The target is a bacterial quercetin 2,3-dioxygenase C-terminal cupin domain-containing protein.

Target sequence: MRLLGSRDGRDGSISIHQDVNLYTAVLQEGETVSHALADKRVAWLQVVRGAVHLNDQMLTAGDGAAIAQESQITLQGASNDSEVLLFNMAA

Starting nanobody, numbered sequentially along its chain: QVQLQESGGGLVQPGGSLRLSCAASGTTYGGLFMGWYRQAPGKERELVASIFNGRYPYYAESVEGRFTISRDNVKNTLYLQMNSLKPEDTAMYYCRDEIEDSWGQGTQVTVSS

All structures here are computer models, and all effects on binding are predicted from them rather than measured.

The first step mutates the binder's Tyr58 to Met in CDR2, and the variant underperforms the starting design by a wide margin in silico. The tyrosine lies against the target's Gln18, whereas the methionine variant cannot be placed reliably on the target. A flexible chain may be a poor substitute for a flat ring beside this amide. The starting design remains the parent, the running best on which each mutation is made.

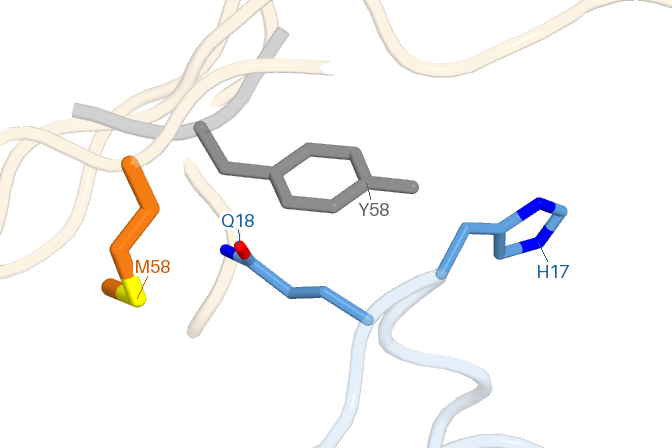
Tyr58 to Met near the target's His17 and Gln18, with the old side chain gray, the new one orange and target residues blue. Only one of the repeated predictions is pictured each time, with dashes for its possible hydrogen bonds; the description keeps to bonds found in a majority of the models.

Mutating the same Tyr58 to Thr underperforms the parent. Threonine keeps a hydroxyl, but is probably too short to cover the target's Gln18 as the ring does. The modelled complex is too uncertain to confirm this.

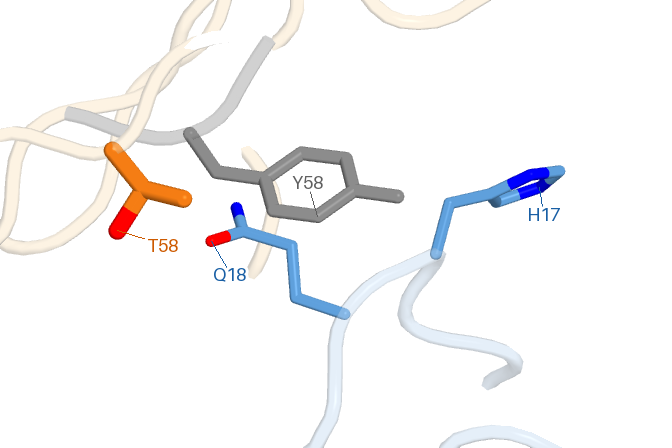
Tyr58 to Thr, beside the target's His17 and Gln18.

In CDR1, Tyr29 to Ser underperforms badly. The parent's tyrosine rests on Val48 and Leu85, hydrophobic residues on the target's strands. No dependable binding geometry emerges with serine, which presumably lacks the surface to cover that patch.

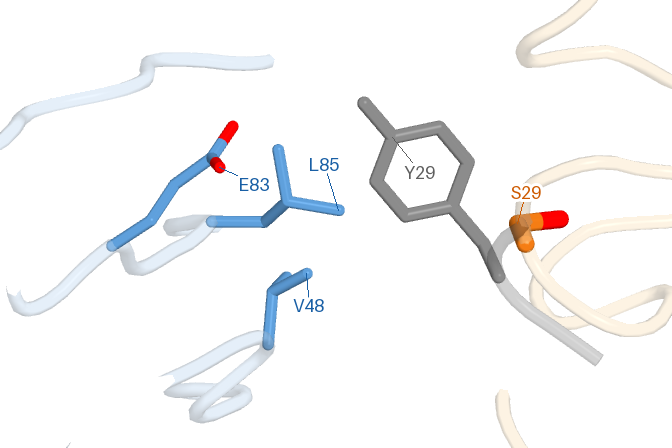
Tyr29 to Ser, with the target's Val48, Glu83 and Leu85.

The next step, Ser50 to Met in CDR2, greatly underperforms the parent in silico. The small serine forms a hydrogen bond with the target's Gln18. Methionine removes the hydroxyl and adds bulk, and either change could be responsible, since the variant has no reliable placement to inspect.

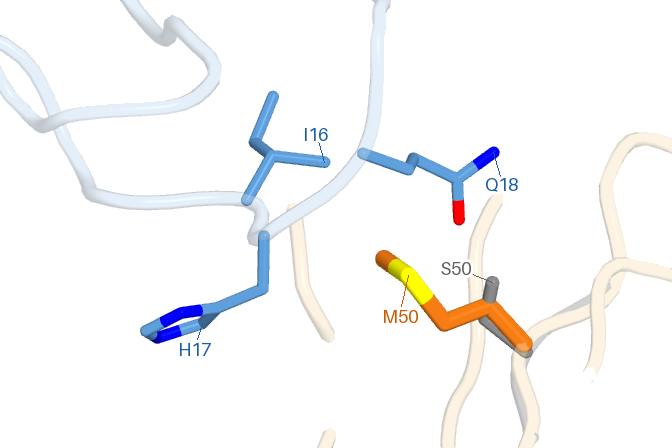
Ser50 to Met, overlaid on the parent's pose, with the target's Ile16, His17 and Gln18.

Trimming Leu32 to Ala in CDR1 gives a design that underperforms. Leucine reaches the target's Gln46 and Phe87, contacts that a lone methyl group is unlikely to maintain. How the alanine variant would sit is unresolved.

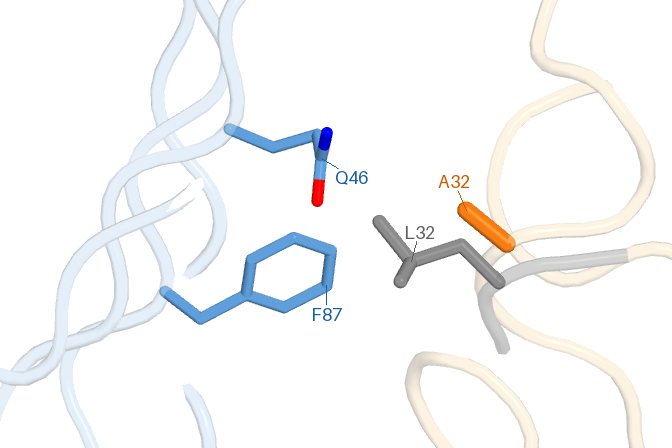
Leu32 to Ala, facing the target's Gln46 and Phe87.

With Ile99 to Trp in CDR3, the design underperforms severely. Isoleucine nestles against the target's Leu22, Leu85 and Phe87, while the tryptophan variant finds no convincing fit. Both side chains are hydrophobic, so the likelier difficulty is the size and shape of the rigid indole.

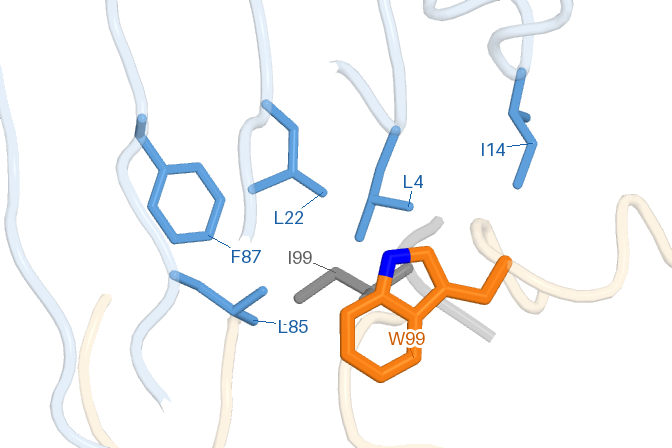
Ile99 to Trp, among the target's Leu4, Ile14, Leu22, Leu85 and Phe87.

Phe52 to His, in CDR2, underperforms in silico. The phenyl ring meets a nonpolar cluster of the target, made of Trp44, Phe87 and Met89. Histidine is also aromatic but considerably more polar, which may suit the cluster poorly, although its own contacts cannot be assigned with confidence.

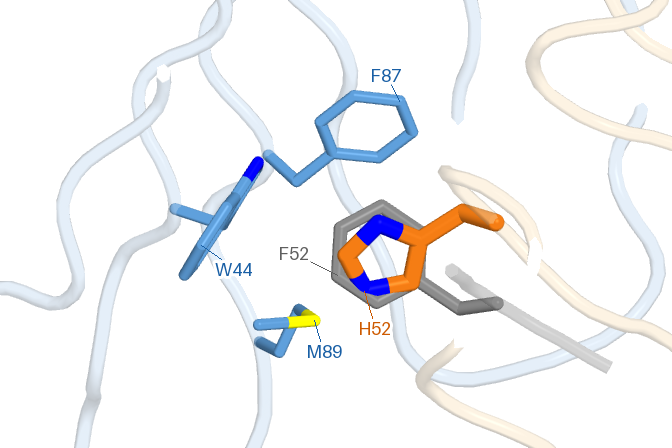
Phe52 to His, with the target's Trp44, Phe87 and Met89.

Changing Phe33 to Tyr in CDR1 leaves the design about level with the parent. Phenylalanine touches the target's Ile16, Gln18 and Phe87. Tyrosine keeps the Ile16 and Phe87 contacts and forms a hydrogen bond to Gln18. A new hydrogen bond need not be a net gain, as it may only repay the cost of taking polar groups out of water. The mutation is not kept.

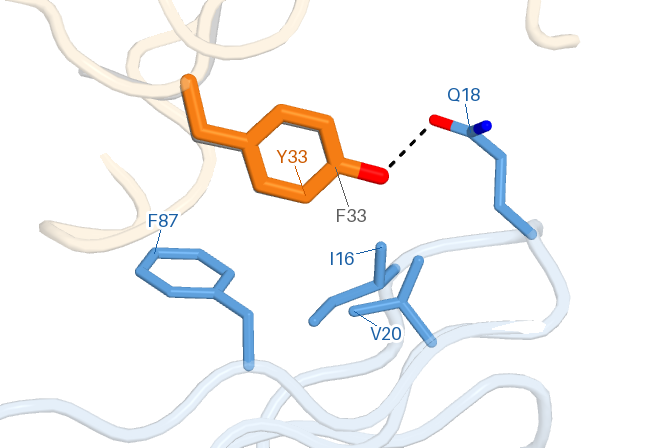
Phe33 to Tyr, with the target's Ile16, Gln18, Val20 and Phe87.

Back in CDR2, Tyr58 to Gln underperforms the parent. An amide could in principle pair with the target's Gln18, but no trustworthy arrangement appears in the model. As with threonine, the capacity for hydrogen bonding seems not to replace the ring's contact.

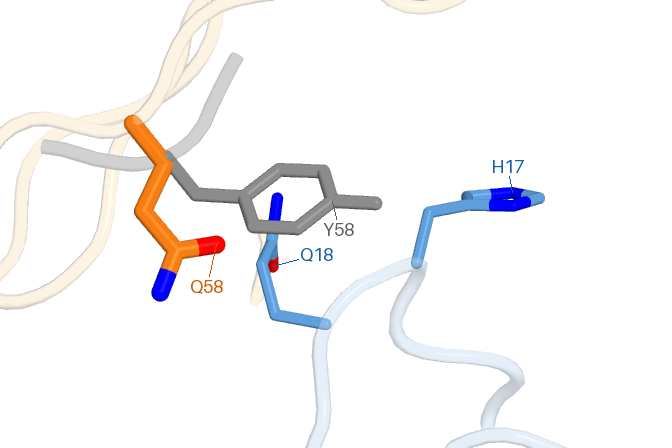
Tyr58 to Gln, next to the target's His17 and Gln18.

The variant carrying Leu32 to Asn underperforms by a large margin. Asparagine is close to leucine in size, but puts a polar amide where hydrocarbon met the target's Gln46 and Phe87, and the complex becomes ill defined. The setback exceeds that with alanine, suggesting that polarity costs more here than lost bulk alone.

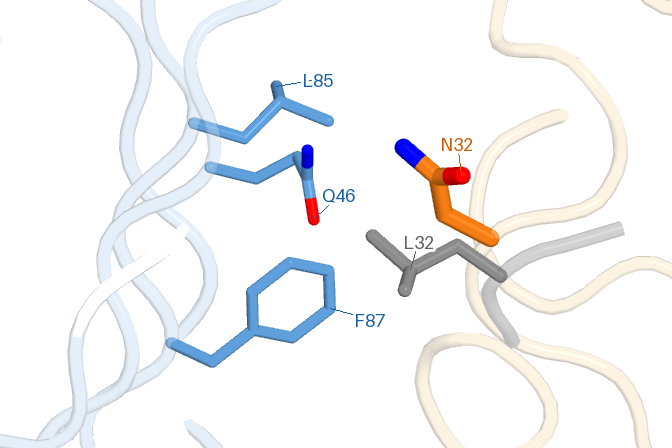
Leu32 to Asn, with the target's Gln46, Leu85 and Phe87.

Phe33 to Arg heavily underperforms in silico. The mutation exchanges the ring that contacts the target's Ile16, Gln18 and Phe87 for a long, charged side chain. The variant's orientation is uncertain, but burying a charge beside isoleucine and phenylalanine would be expected to be costly.

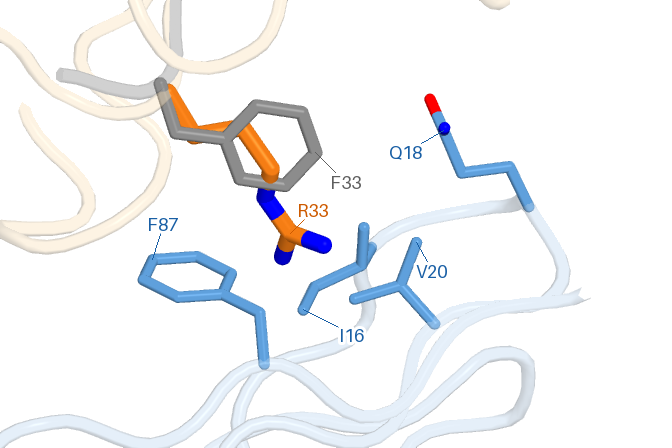
Phe33 to Arg, superimposed on the parent's pose, with the target's Ile16, Gln18, Val20 and Phe87.

Mutating Tyr29 to Glu yields a design that strongly underperforms the parent. A carboxylate replaces the ring lying on the target's Val48 and Leu85, and the model no longer settles on a clear geometry. The negative charge probably suits this oily patch poorly, and may also be repelled by the target's nearby Glu83.

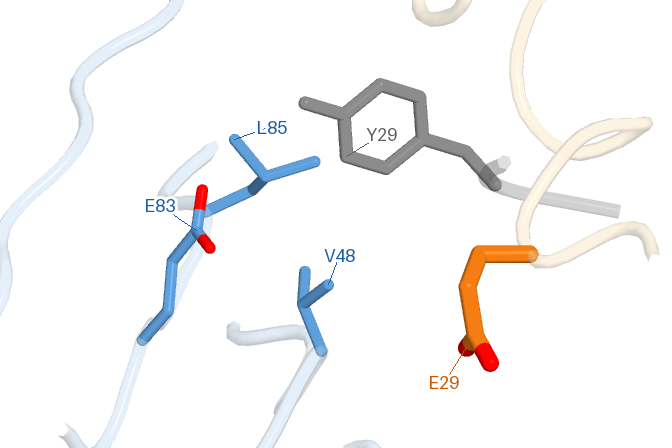
Tyr29 to Glu, with the target's Val48, Glu83 and Leu85.

Cutting Phe33 to Ala underperforms sharply. A methyl group can hardly span the target's Ile16, Gln18 and Phe87 as the ring does, and no credible bound arrangement is found. Alanine brings no charge, so losing the ring appears sufficient for a large setback. Of the replacements tried here, only the aromatic tyrosine holds level.

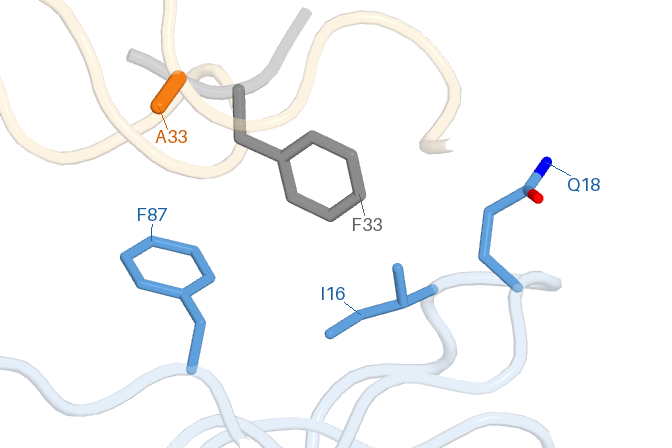
Phe33 to Ala, facing the target's Ile16, Gln18 and Phe87.

In CDR3, Glu98 to Leu outperforms the parent in silico. Glutamate only grazes Ile14 and Ile16 in a loop of the target, whereas leucine sits firmly against Ile16. Elsewhere, the binder's Phe33 loses its contact with the target's Gln18. The gain plausibly comes from offering hydrocarbon instead of a charge to a nonpolar neighbour. The Leu98 design becomes the parent.

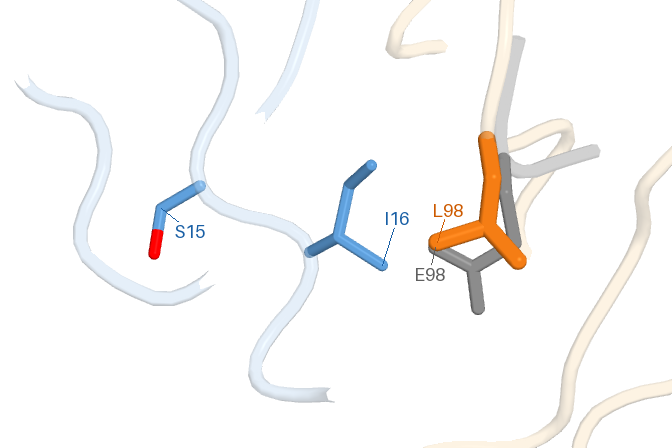
Glu98 to Leu, beside the target's Ser15 and Ile16.

On this background, Phe52 to Ile outperforms the parent by a wide margin. Here phenylalanine touches the target's Trp44 and Phe87, while isoleucine contacts Val20, Phe87 and Met89. The binder's Asn53 and Arg55 take up contact with Trp44, and its framework Tyr37 gains a hydrogen bond to the target's His17, though Ile99 loses touch with the target's Leu85. The smaller, branched side chain may let the surfaces settle together while remaining nonpolar, as histidine does not. Ile52 is carried forward with Leu98.

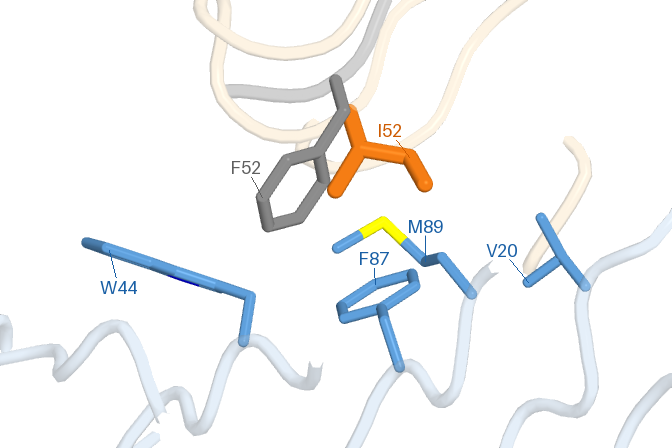
Phe52 to Ile, among the target's Val20, Trp44, Phe87 and Met89.

Leu32 to Gln greatly underperforms the new parent. Leucine lies against the target's Gln46 and Phe87, and with glutamine the binder's placement becomes doubtful. The result echoes asparagine and suggests that an amide of either length is unwelcome beside Phe87.

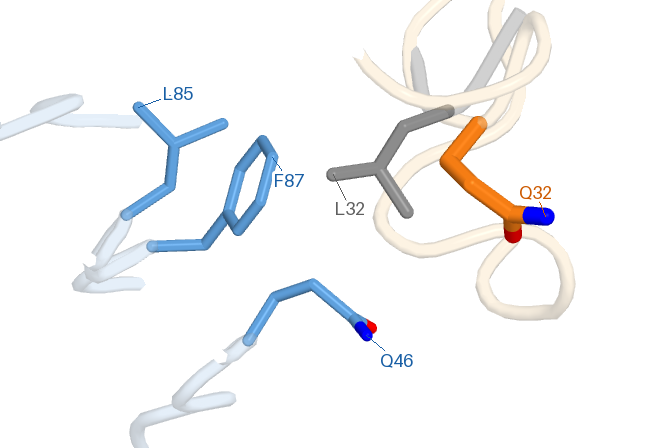
Leu32 to Gln, laid onto the parent's pose, with the target's Gln46, Leu85 and Phe87.

With Tyr58 to Leu, the design underperforms severely in silico. Leucine still touches the target's Gln18, but the interface shifts elsewhere. The binder's Tyr37 loses its hydrogen bond to the target's His17, and its Ile52 parts from Val20. Its Asn53 trades contact with the target's Trp44 for a hydrogen bond to Gln46. The tyrosine ring may therefore help position its neighbours, beyond its own contact. The parent is retained.

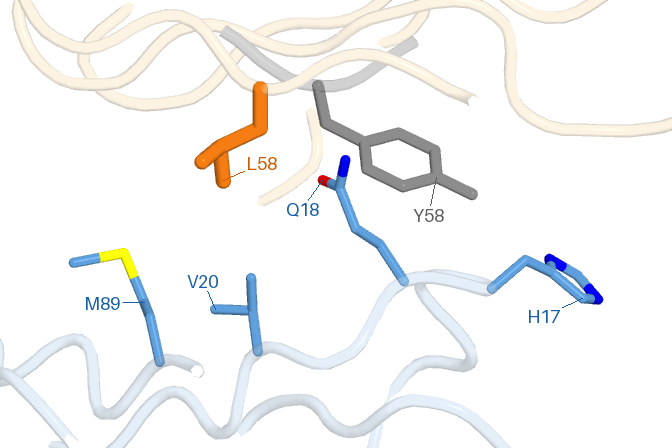
Tyr58 to Leu, with the target's His17, Gln18, Val20 and Met89.

The best design overall combines Glu98 to Leu with Phe52 to Ile. It far outperforms the starting design in silico, and its interface is modelled with confidence.

Final sequence: QVQLQESGGGLVQPGGSLRLSCAASGTTYGGLFMGWYRQAPGKERELVASIINGRYPYYAESVEGRFTISRDNVKNTLYLQMNSLKPEDTAMYYCRDLIEDSWGQGTQVTVSS

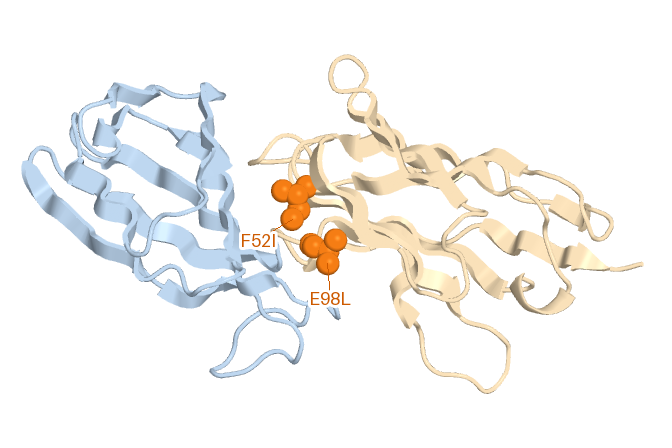
The whole final complex, with the target pale blue, the binder pale orange and the mutated side chains, Ile52 and Leu98, as orange spheres.

Against this target, the predictions favor well-fitted nonpolar side chains over the strands around Phe87. On the binder, that means a branched isoleucine at 52, leucine at 32, phenylalanine or tyrosine at 33, and tyrosine at 29, which covers the target's Val48 and Leu85 and in the final model also hydrogen bonds to Glu83. Along the target's loop from Ile14 to Gln18, they favor leucine at 98 against Ile16, with a small hydrogen-bonding serine at 50 and a tyrosine ring at 58 beside Gln18. The binder's Tyr37 and Arg96 add hydrogen bonds to this loop, though neither is tested by mutation.

The predictions disfavor small or charged replacements at 29 and 33, alanine or amides at 32, histidine at 52, and every nonaromatic substitute tried at 58. Hydrophobic bulk alone is not enough, as methionine at 50 and tryptophan at 99 both fare very poorly.